# Mutating a minibinder against bacterial serine acetyltransferase

The target is a bacterial serine acetyltransferase.

Target sequence: MLEHYGLGVVIHPNVTIGNNVRIYQHVTVAVRSAIGSPHRIYIGNNVLIGAGAVIVSPENQGLSIGDNVKIGANAVVTKDVPSDTTVVGVPAIPIARTTSI

Starting minibinder: SSSLNYSPDQAIILAVARAIILAEKAGVKSEGLRNMIRDLSKELFGKFSEKELIERIKEIYSEKETELAIEEMKEAAAQ

This is the structural model for those sequences.
């Protein structure tokens, strides 16, 4: 589902998107490979991609976003995101589970 | 035409520009991100003129954001 009618959303053709995926405005998903290469970005099921986020695959590789992932607004994702993970920031990293000392 | 832009070149141009803009706002440095920006900037300037890149980035981003992105891409490509 594209929020805000997909305003400013740009997605490379070599991207596979699962079910129940919400993509907010100005999201960019880019594959760093020539168009005929086998490399793809895979986005799983039940994923939320916050406004202005960037997902960019490594050079000559694919990239996978697992199921039940949340990508924070304006995050820059350059590595695989495991299922059931929320990532934020630049570069995007999982929200840490704080251990008080 | 459509609400989505499925151009491979445009996806790369905007990804680099957006990554630069966001990294600057966050004040964050990352070797991996910096290397990606350098490599892609070199490739883009091999394929497009500065003027062409400006026009494509300005389709989505403000004049200030576009100038920031272009400056950083030029510096990165010169490395």
């Amino acid at each position: 589902m594209l929020e805000h009618y997909g305003l400013g959303v740009v997605i490379h053709p070599n991207v596979t998107i699962g079910n129940n995926v919400r993509i907010y405005q100005h999201v960019t998903v880019a594959v760093r490979s020539a168009i005929g290469s086998p490399h793809r970005i895979y986005i799983g099921n039940n994923v939320l991609i916050g406004a202005g986020a960037v997902i960019v695959s490594p050079e000559n590789q694919g990239l996978s976003i697992g199921d039940n992932v949340k990508i924070g607004a304006n995050a820059v994702v350059t590595k695989d995101v495991p299922s059931d993970t929320t990532v934020v920031g630049v570069p995007a990293i999982p929200i840490a589970r704080t251990t008080s000392i | 035409s459509s609400s989505l832009n499925y151009s491979p070149d445009q996806a790369i141009i905007l990804a680099v520009a957006r990554a630069i803009i966001l990294a600057e706002k966050a004040g964050v440095k990352s070797e991996g991100l910096r290397n990606m920006i350098r490599d892609l900037s070199k490739e883009l300037f091999g394929k497009f003129s500065e003027k062409e890149l400006i026009e494509r980035i300005k389709e989505i981003y403000s004049e200030k954001e576009t100038e920031l992105a272009i400056e950083e891409m030029k510096e990165a490509a010169a490395q």

Nothing here is measured in the lab: the structures and all effects on binding are model predictions.

## 1. Leu14Met

The predicted grip of the Leu14Met mutant neither tightens nor loosens relative to the reference, meaning the best design so far, here the starting one. Leu14, in the binder's first helix, rests against the target's Val10, and methionine does the same. Either greasy side chain seems able to cover that valine, so the reference stays.

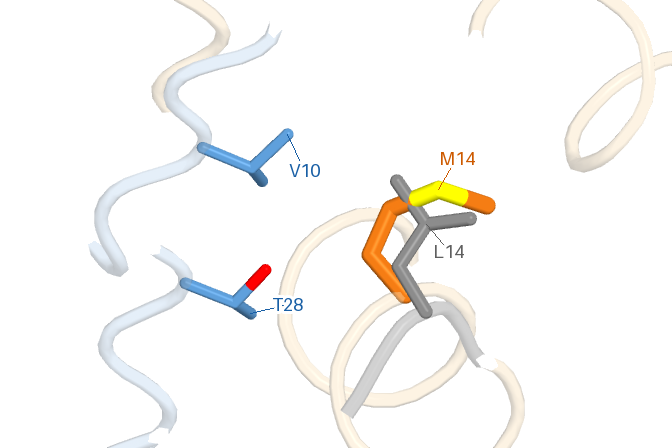
Leu14Met beside target Val10 and Thr28, with the old side chain in gray, the new one in orange and target residues in blue. These views use one predicted model apiece and draw its polar contacts as dashes; some don't hold up in repeat predictions, and the text doesn't count them.

## 2. Asp39Asn

Binding-wise, Asp39Asn is predicted to be essentially unchanged, and is not kept. Asp39, in the binder's second helix, lies near the target's negatively charged Glu59. Asparagine removes that like-charge pairing and only grazes target Arg32, while the backbone hydrogen bond from binder Asn5 to target Ile11 drops out. Perhaps the repulsion costs little to begin with.

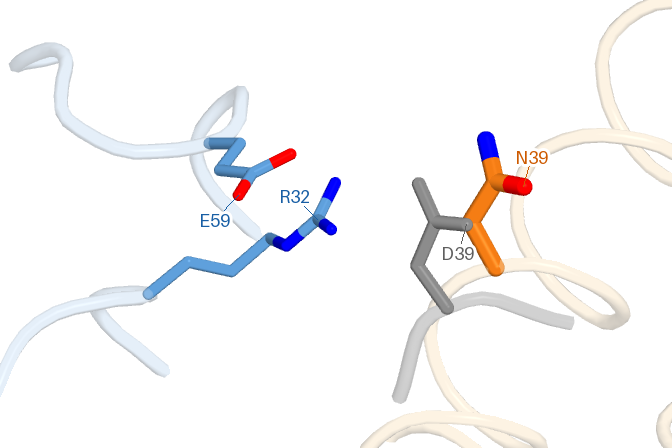
Asp39Asn with target Arg32 and Glu59.

## 3. Leu22Phe

The model places Leu22Phe below the reference. Leu22, in the first helix, nestles against the target's Asn74 and Val76. The mutant has no reliable docked position, so its contacts can't be read, but a rigid aromatic ring may be too bulky here.

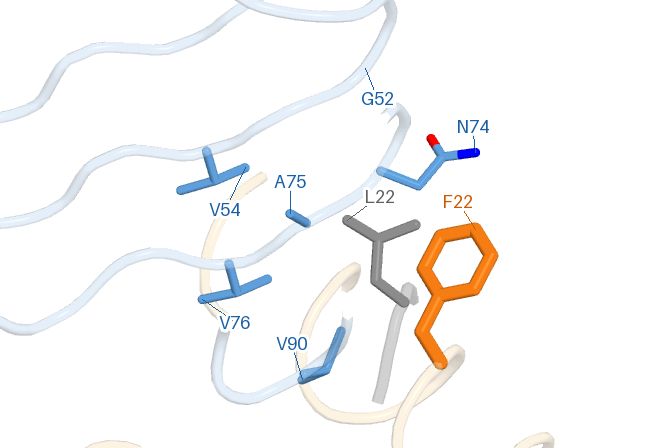
Leu22Phe with target residues including Asn74, Val76 and Val90.

## 4. Met36Gly

It seems from the prediction that Met36Gly binds less strongly than the reference. Met36 reaches from the second helix to the target's Arg32 and Val56, and the model cannot place the mutant with confidence. Glycine removes the side chain and tends to destabilize helices, either of which could explain the loss.

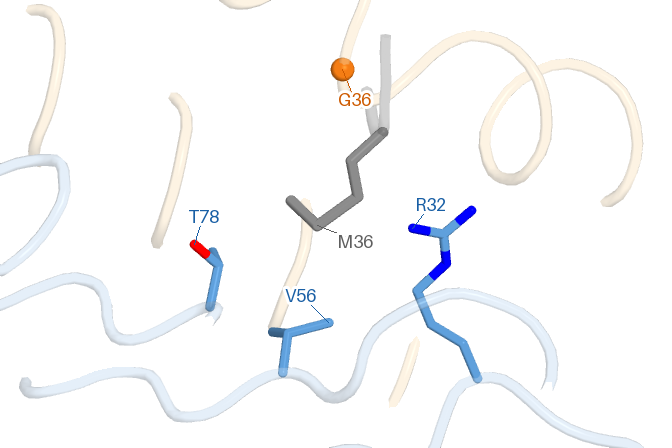
Met36Gly, laid onto the earlier design's pose, with target Arg32, Val56 and Thr78.

## 5. Arg18Thr

With Arg18Thr, the modelled grip loosens. Arg18, in the first helix, lies along the target's Gly52 and Val54 and hydrogen-bonds to the Gly52 backbone and to Asn74. The mutant's placement is uncertain, but threonine is probably too short to cover that surface and reach those partners.

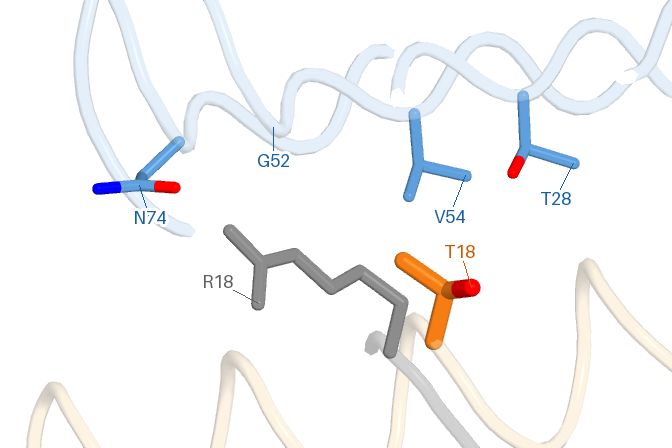
Arg18Thr with target Thr28, Gly52, Val54 and Asn74.

## 6. Leu22Met

Predicted binding is impaired for Leu22Met. Leucine's contact with target Asn74 and Val76 again gives way to a complex the model is unsure of. Since flexible methionine loses out just as phenylalanine does, the site likely wants leucine's compact, branched shape, and hydrophobicity alone is not enough.

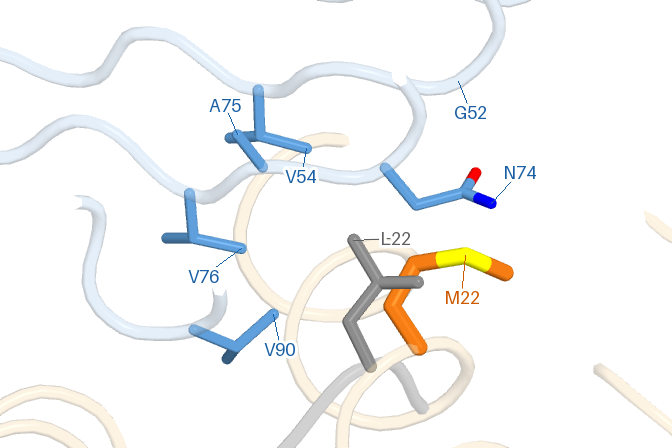
Leu22Met with target residues including Asn74, Val76 and Val90.

## 7. Ala23Phe

Ala23Phe ranks below the reference in computed binding. Ala23, in the first helix, just brushes the target's Val90, and the mutant yields no trustworthy binding mode. A light contact need not mean spare room: the ring may crowd the target's loop or disturb the binder's own fold.

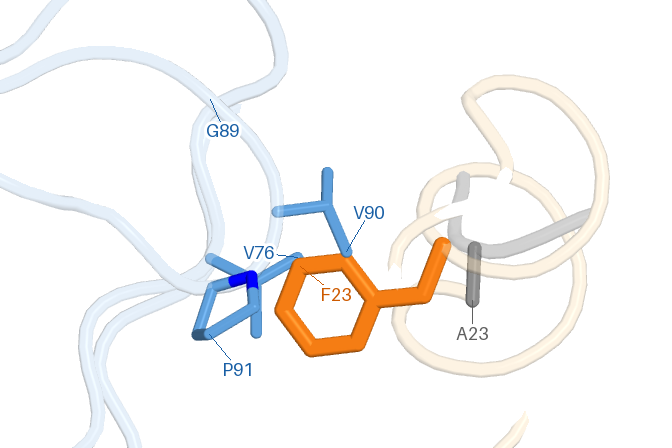
Ala23Phe, laid onto the earlier design's pose, with target Val76, Gly89, Val90 and Pro91.

## 8. Asp39Arg

Asp39Arg appears, in the model, to bind about as strongly as the reference, which stays in place. Arginine turns the repulsion with target Glu59 into a salt bridge, but brings its positive charge close to target Arg32. Binder Leu4 also loses touch with target Leu2. Negative, neutral and positive residues all fare alike at 39, plausibly because the target offers both charges there.

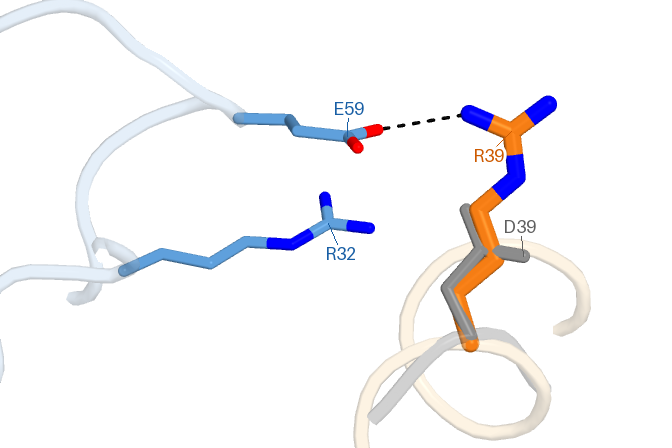
Asp39Arg with target Arg32 and Glu59.

## 9. Ala15Leu

The grip of Ala15Leu is predicted to loosen. Ala15, in the first helix, lightly touches the target's Thr28, Ala30, Val54 and Val56, all on strands. No dependable complex emerges with leucine. The helix probably lies so close to these strands that a larger side chain props it away.

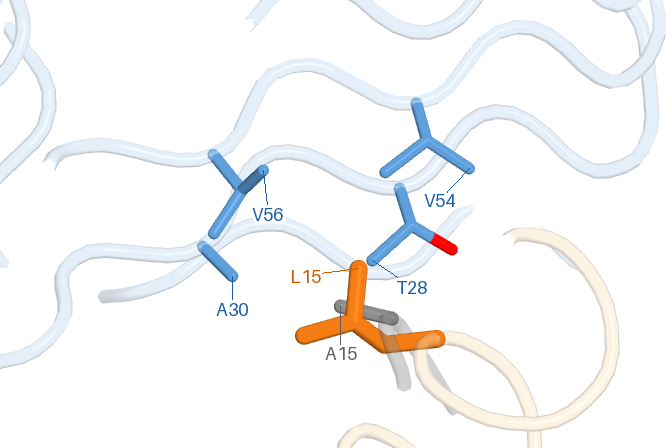
Ala15Leu with target Thr28, Ala30, Val54 and Val56.

## 10. Leu4Met

In computed binding, Leu4Met is about unchanged, and the reference stays. Leu4, in the binder's N-terminal loop, touches the target's Leu2 and Val9, whereas Met4 makes a backbone hydrogen bond to target Ile11. Binder Asn5 gives up its own bond to that residue, and binder Tyr6 replaces it against target Val10. The loop seems to trade one set of contacts for an equivalent one.

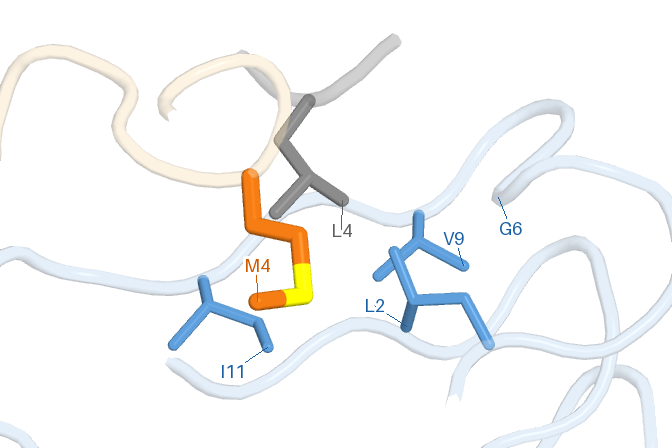
Leu4Met with target Leu2, Gly6, Val9 and Ile11.

## 11. Val28Ser

The prediction puts Val28Ser above the reference, and it becomes the new reference. Val28, in the loop after the binder's first helix, leans on the target's Val90. Serine keeps that contact and adds a hydrogen bond to the Val90 backbone, the likely source of the gain. The improvement comes even though binder Leu4 leaves target Leu2 and binder Asn5 loses its hold on target Val10 and Ile11.

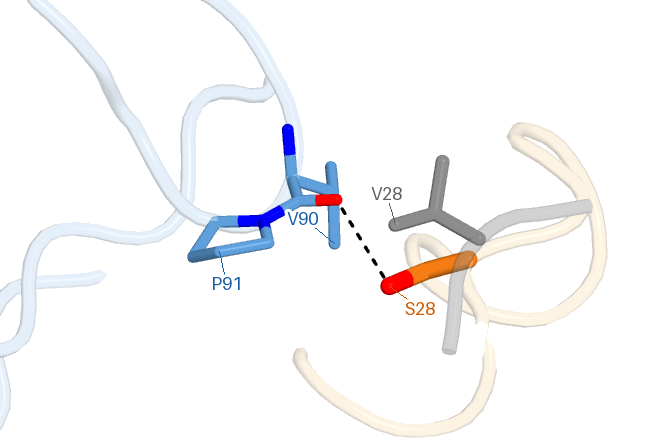
Val28Ser with target Val90 and Pro91.

## 12. Leu14Gly and Arg18Met

Together, Leu14Gly and Arg18Met seem in the model to bind far less strongly than the reference. The mutant cannot be docked convincingly. Glycine removes the side chain covering target Val10 and may weaken the first helix, while methionine cannot reproduce arginine's hydrogen bonds to target Gly52 and Asn74. Neither mutation is tested alone, so the loss can't be divided between them.

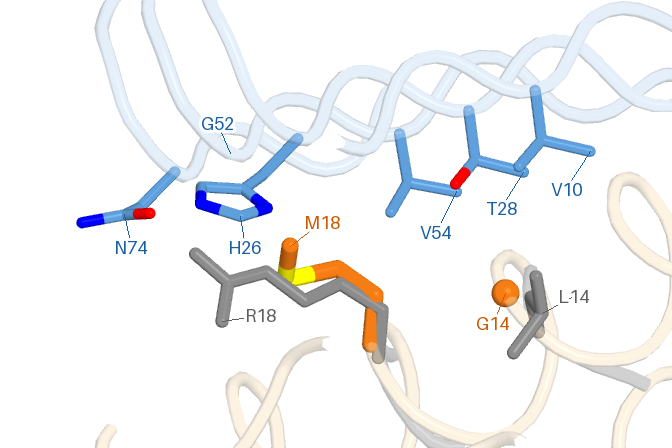
Leu14Gly and Arg18Met with target residues including Val10, Gly52, Val54 and Asn74.

## 13. Leu40Ile

Leu40Ile tightens the predicted grip and is carried forward. In the second helix, leucine and isoleucine both lie against the target's Arg32, whose long aliphatic stem can suit a hydrophobic neighbor. The contacts don't explain the gain.

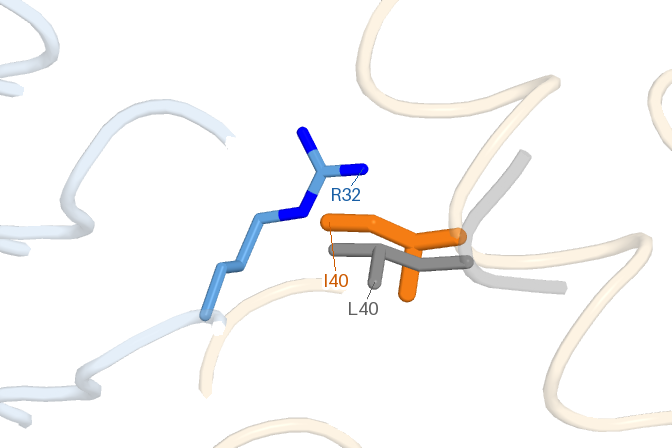
Leu40Ile with target Arg32.

## 14. Ile60Gln

Modelled binding is improved for Ile60Gln, which takes over as the reference. Ile60, in the binder's third helix, only skims the target's His26, while glutamine settles against target Gly8. Glycine leaves its backbone accessible, which may suit a slender side chain with a polar tip.

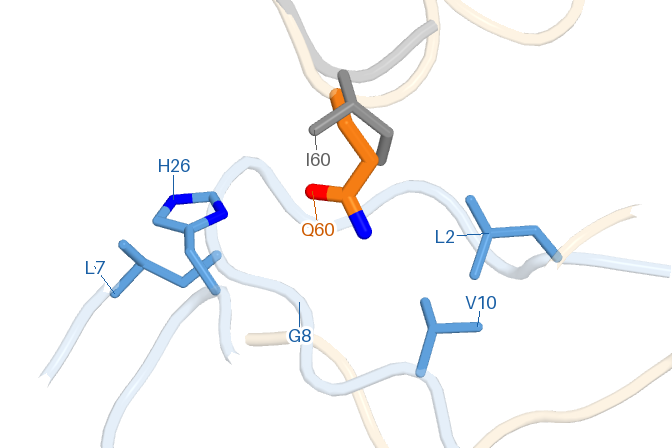
Ile60Gln with target residues including Gly8, Val10 and His26.

## 15. Leu4Met and Ile40Met

The model ranks the combination of Leu4Met and Ile40Met above the reference, and both are kept. Leu4 by now only grazes target Val9, whereas Met4 lies against target Tyr5 and Ile11. Met40 keeps isoleucine's contact with target Arg32 and also reaches Val56.

Methionine's length plausibly extends the hydrophobic contact at both sites. Leu4Met alone made no clear difference earlier, but that was in another background with different contacts, so neither mutation can claim the credit.

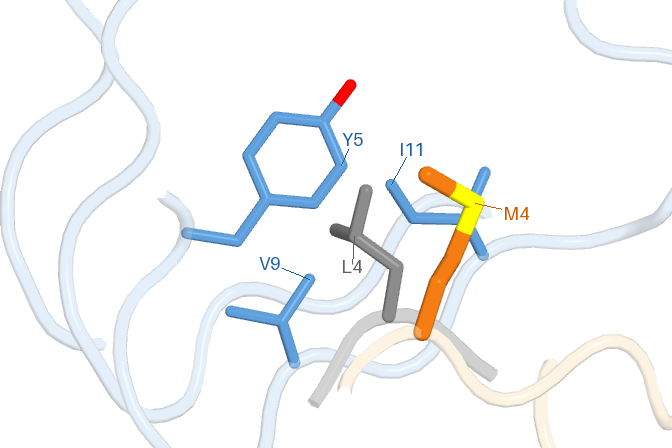
Leu4Met with target Tyr5, Val9 and Ile11.

## 16. Pro8Leu and Gln60Tyr

The mutant carrying Pro8Leu and Gln60Tyr is expected to bind less strongly than the reference. In the first helix, Leu8 touches the same target residues as proline: His12, Pro13 and Ile35. Gln60, in the current reference, contacts target Gly8 and His26 and hydrogen-bonds to the Gly8 backbone. Tyrosine touches target Gly8 and Val10, but loses that bond and the His26 contact.

The backbone bond from binder Asn5 to target Ile11 also goes. Losing glutamine's hydrogen bond could matter, but so could losing proline's rigidity, and this mutant doesn't separate them.

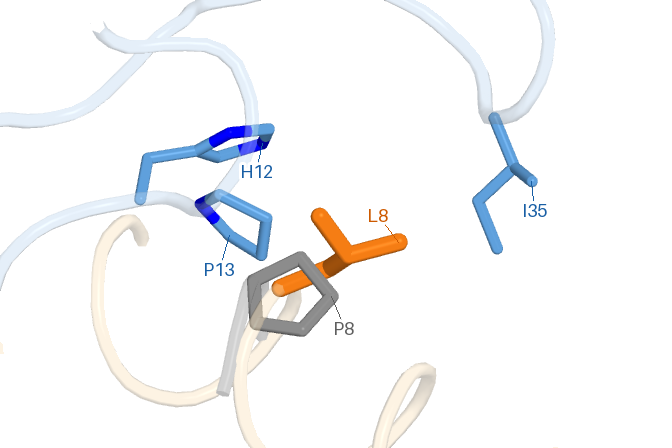
Pro8Leu with target His12, Pro13 and Ile35.

## 17. Ala11Ile

The computed grip of Ala11Ile is neither tighter nor looser, so alanine stays. In the first helix, isoleucine keeps alanine's contacts with target His12 and Ala30 and adds Val10. Binder Tyr6 and Ile12 also pick up target Val10 and Arg32, respectively.

In exchange, binder Asn5 loses its backbone bond to the target's Ile11, binder Pro8 leaves target Pro13, and binder Gln60 no longer rests on target Gly8. The extra bulk seems to redistribute contact without a net benefit.

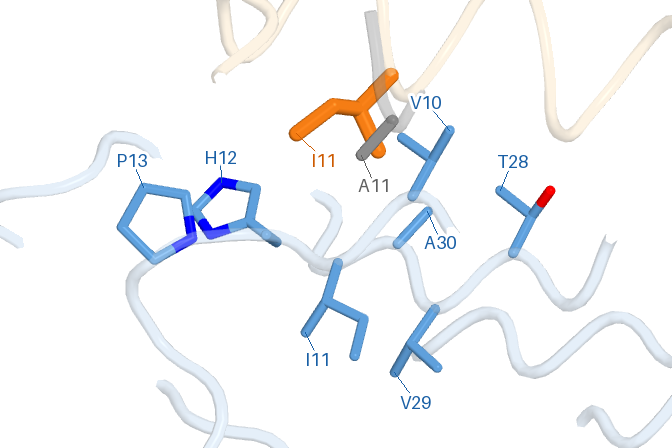
Ala11Ile with target residues including Val10, His12 and Ala30.

## 18. Arg18His

Binding-wise, Arg18His is predicted to be impaired. Histidine retains the contacts with target Gly52 and Val54 and the bond to the Gly52 backbone, but hydrogen-bonds to target Thr28 in place of Asn74. Binder Tyr6 and Gln60 gain contact with target Val10, while binder Ala11 leaves target Ala30 and binder Asn5 loses its bond to target Ile11. Taken with the threonine result, this suggests that arginine's long reach to Asn74 matters.

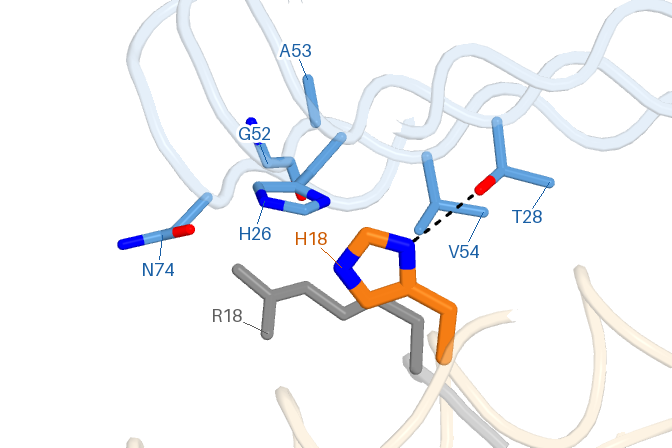
Arg18His with target residues including Thr28, Gly52, Val54 and Asn74.

## The best design and what the target wants

The best design comes from mutant 15 and differs from the start by Leu4Met, Val28Ser, Leu40Met and Ile60Gln. It is predicted to bind far better than the starting design, with a confidently modelled interface.

Final sequence: SSSMNYSPDQAIILAVARAIILAEKAGSKSEGLRNMIRDMSKELFGKFSEKELIERIKEQYSEKETELAIEEMKEAAAQ

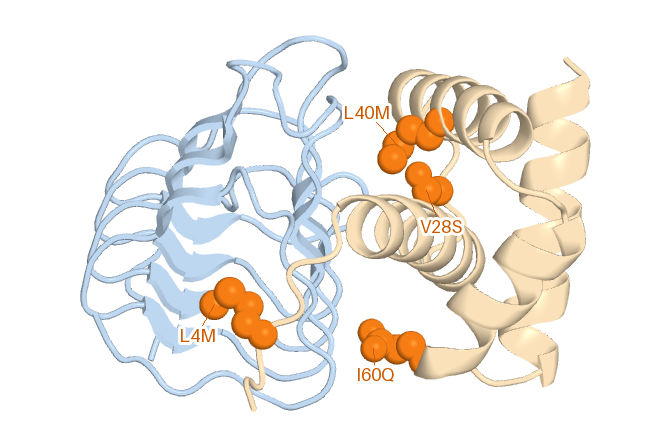
The final complex, with the target in pale blue, the binder in pale orange and side chains that differ from the start as orange spheres.

The predictions favor a first helix that fits closely against the target. On the binder, that means arginine at 18 to bond with target Gly52 and Asn74, leucine at 22 against Asn74 and Val76, and small residues at 15 and 23. Binder position 14 accepts leucine or methionine over target Val10, and position 11 accepts alanine or isoleucine.

Around that helix, they favor polar side chains that can reach the target's backbone: binder Ser28 to target Val90, and binder Gln60 to target Gly8. Long hydrophobic side chains appear to suit the rest, with binder Met36 against target Val56 and Thr78, Met40 against Arg32 and Val56, and Met4 against Tyr5 and Ile11, although the last two are supported only as a pair.

The changes to avoid, by these predictions, are bulk at binder positions 15 and 23, phenylalanine or methionine at 22, shorter replacements for Arg18, and glycine at 36. Changing the charge at binder position 39, near both Arg32 and Glu59 of the target, brings no predicted gain.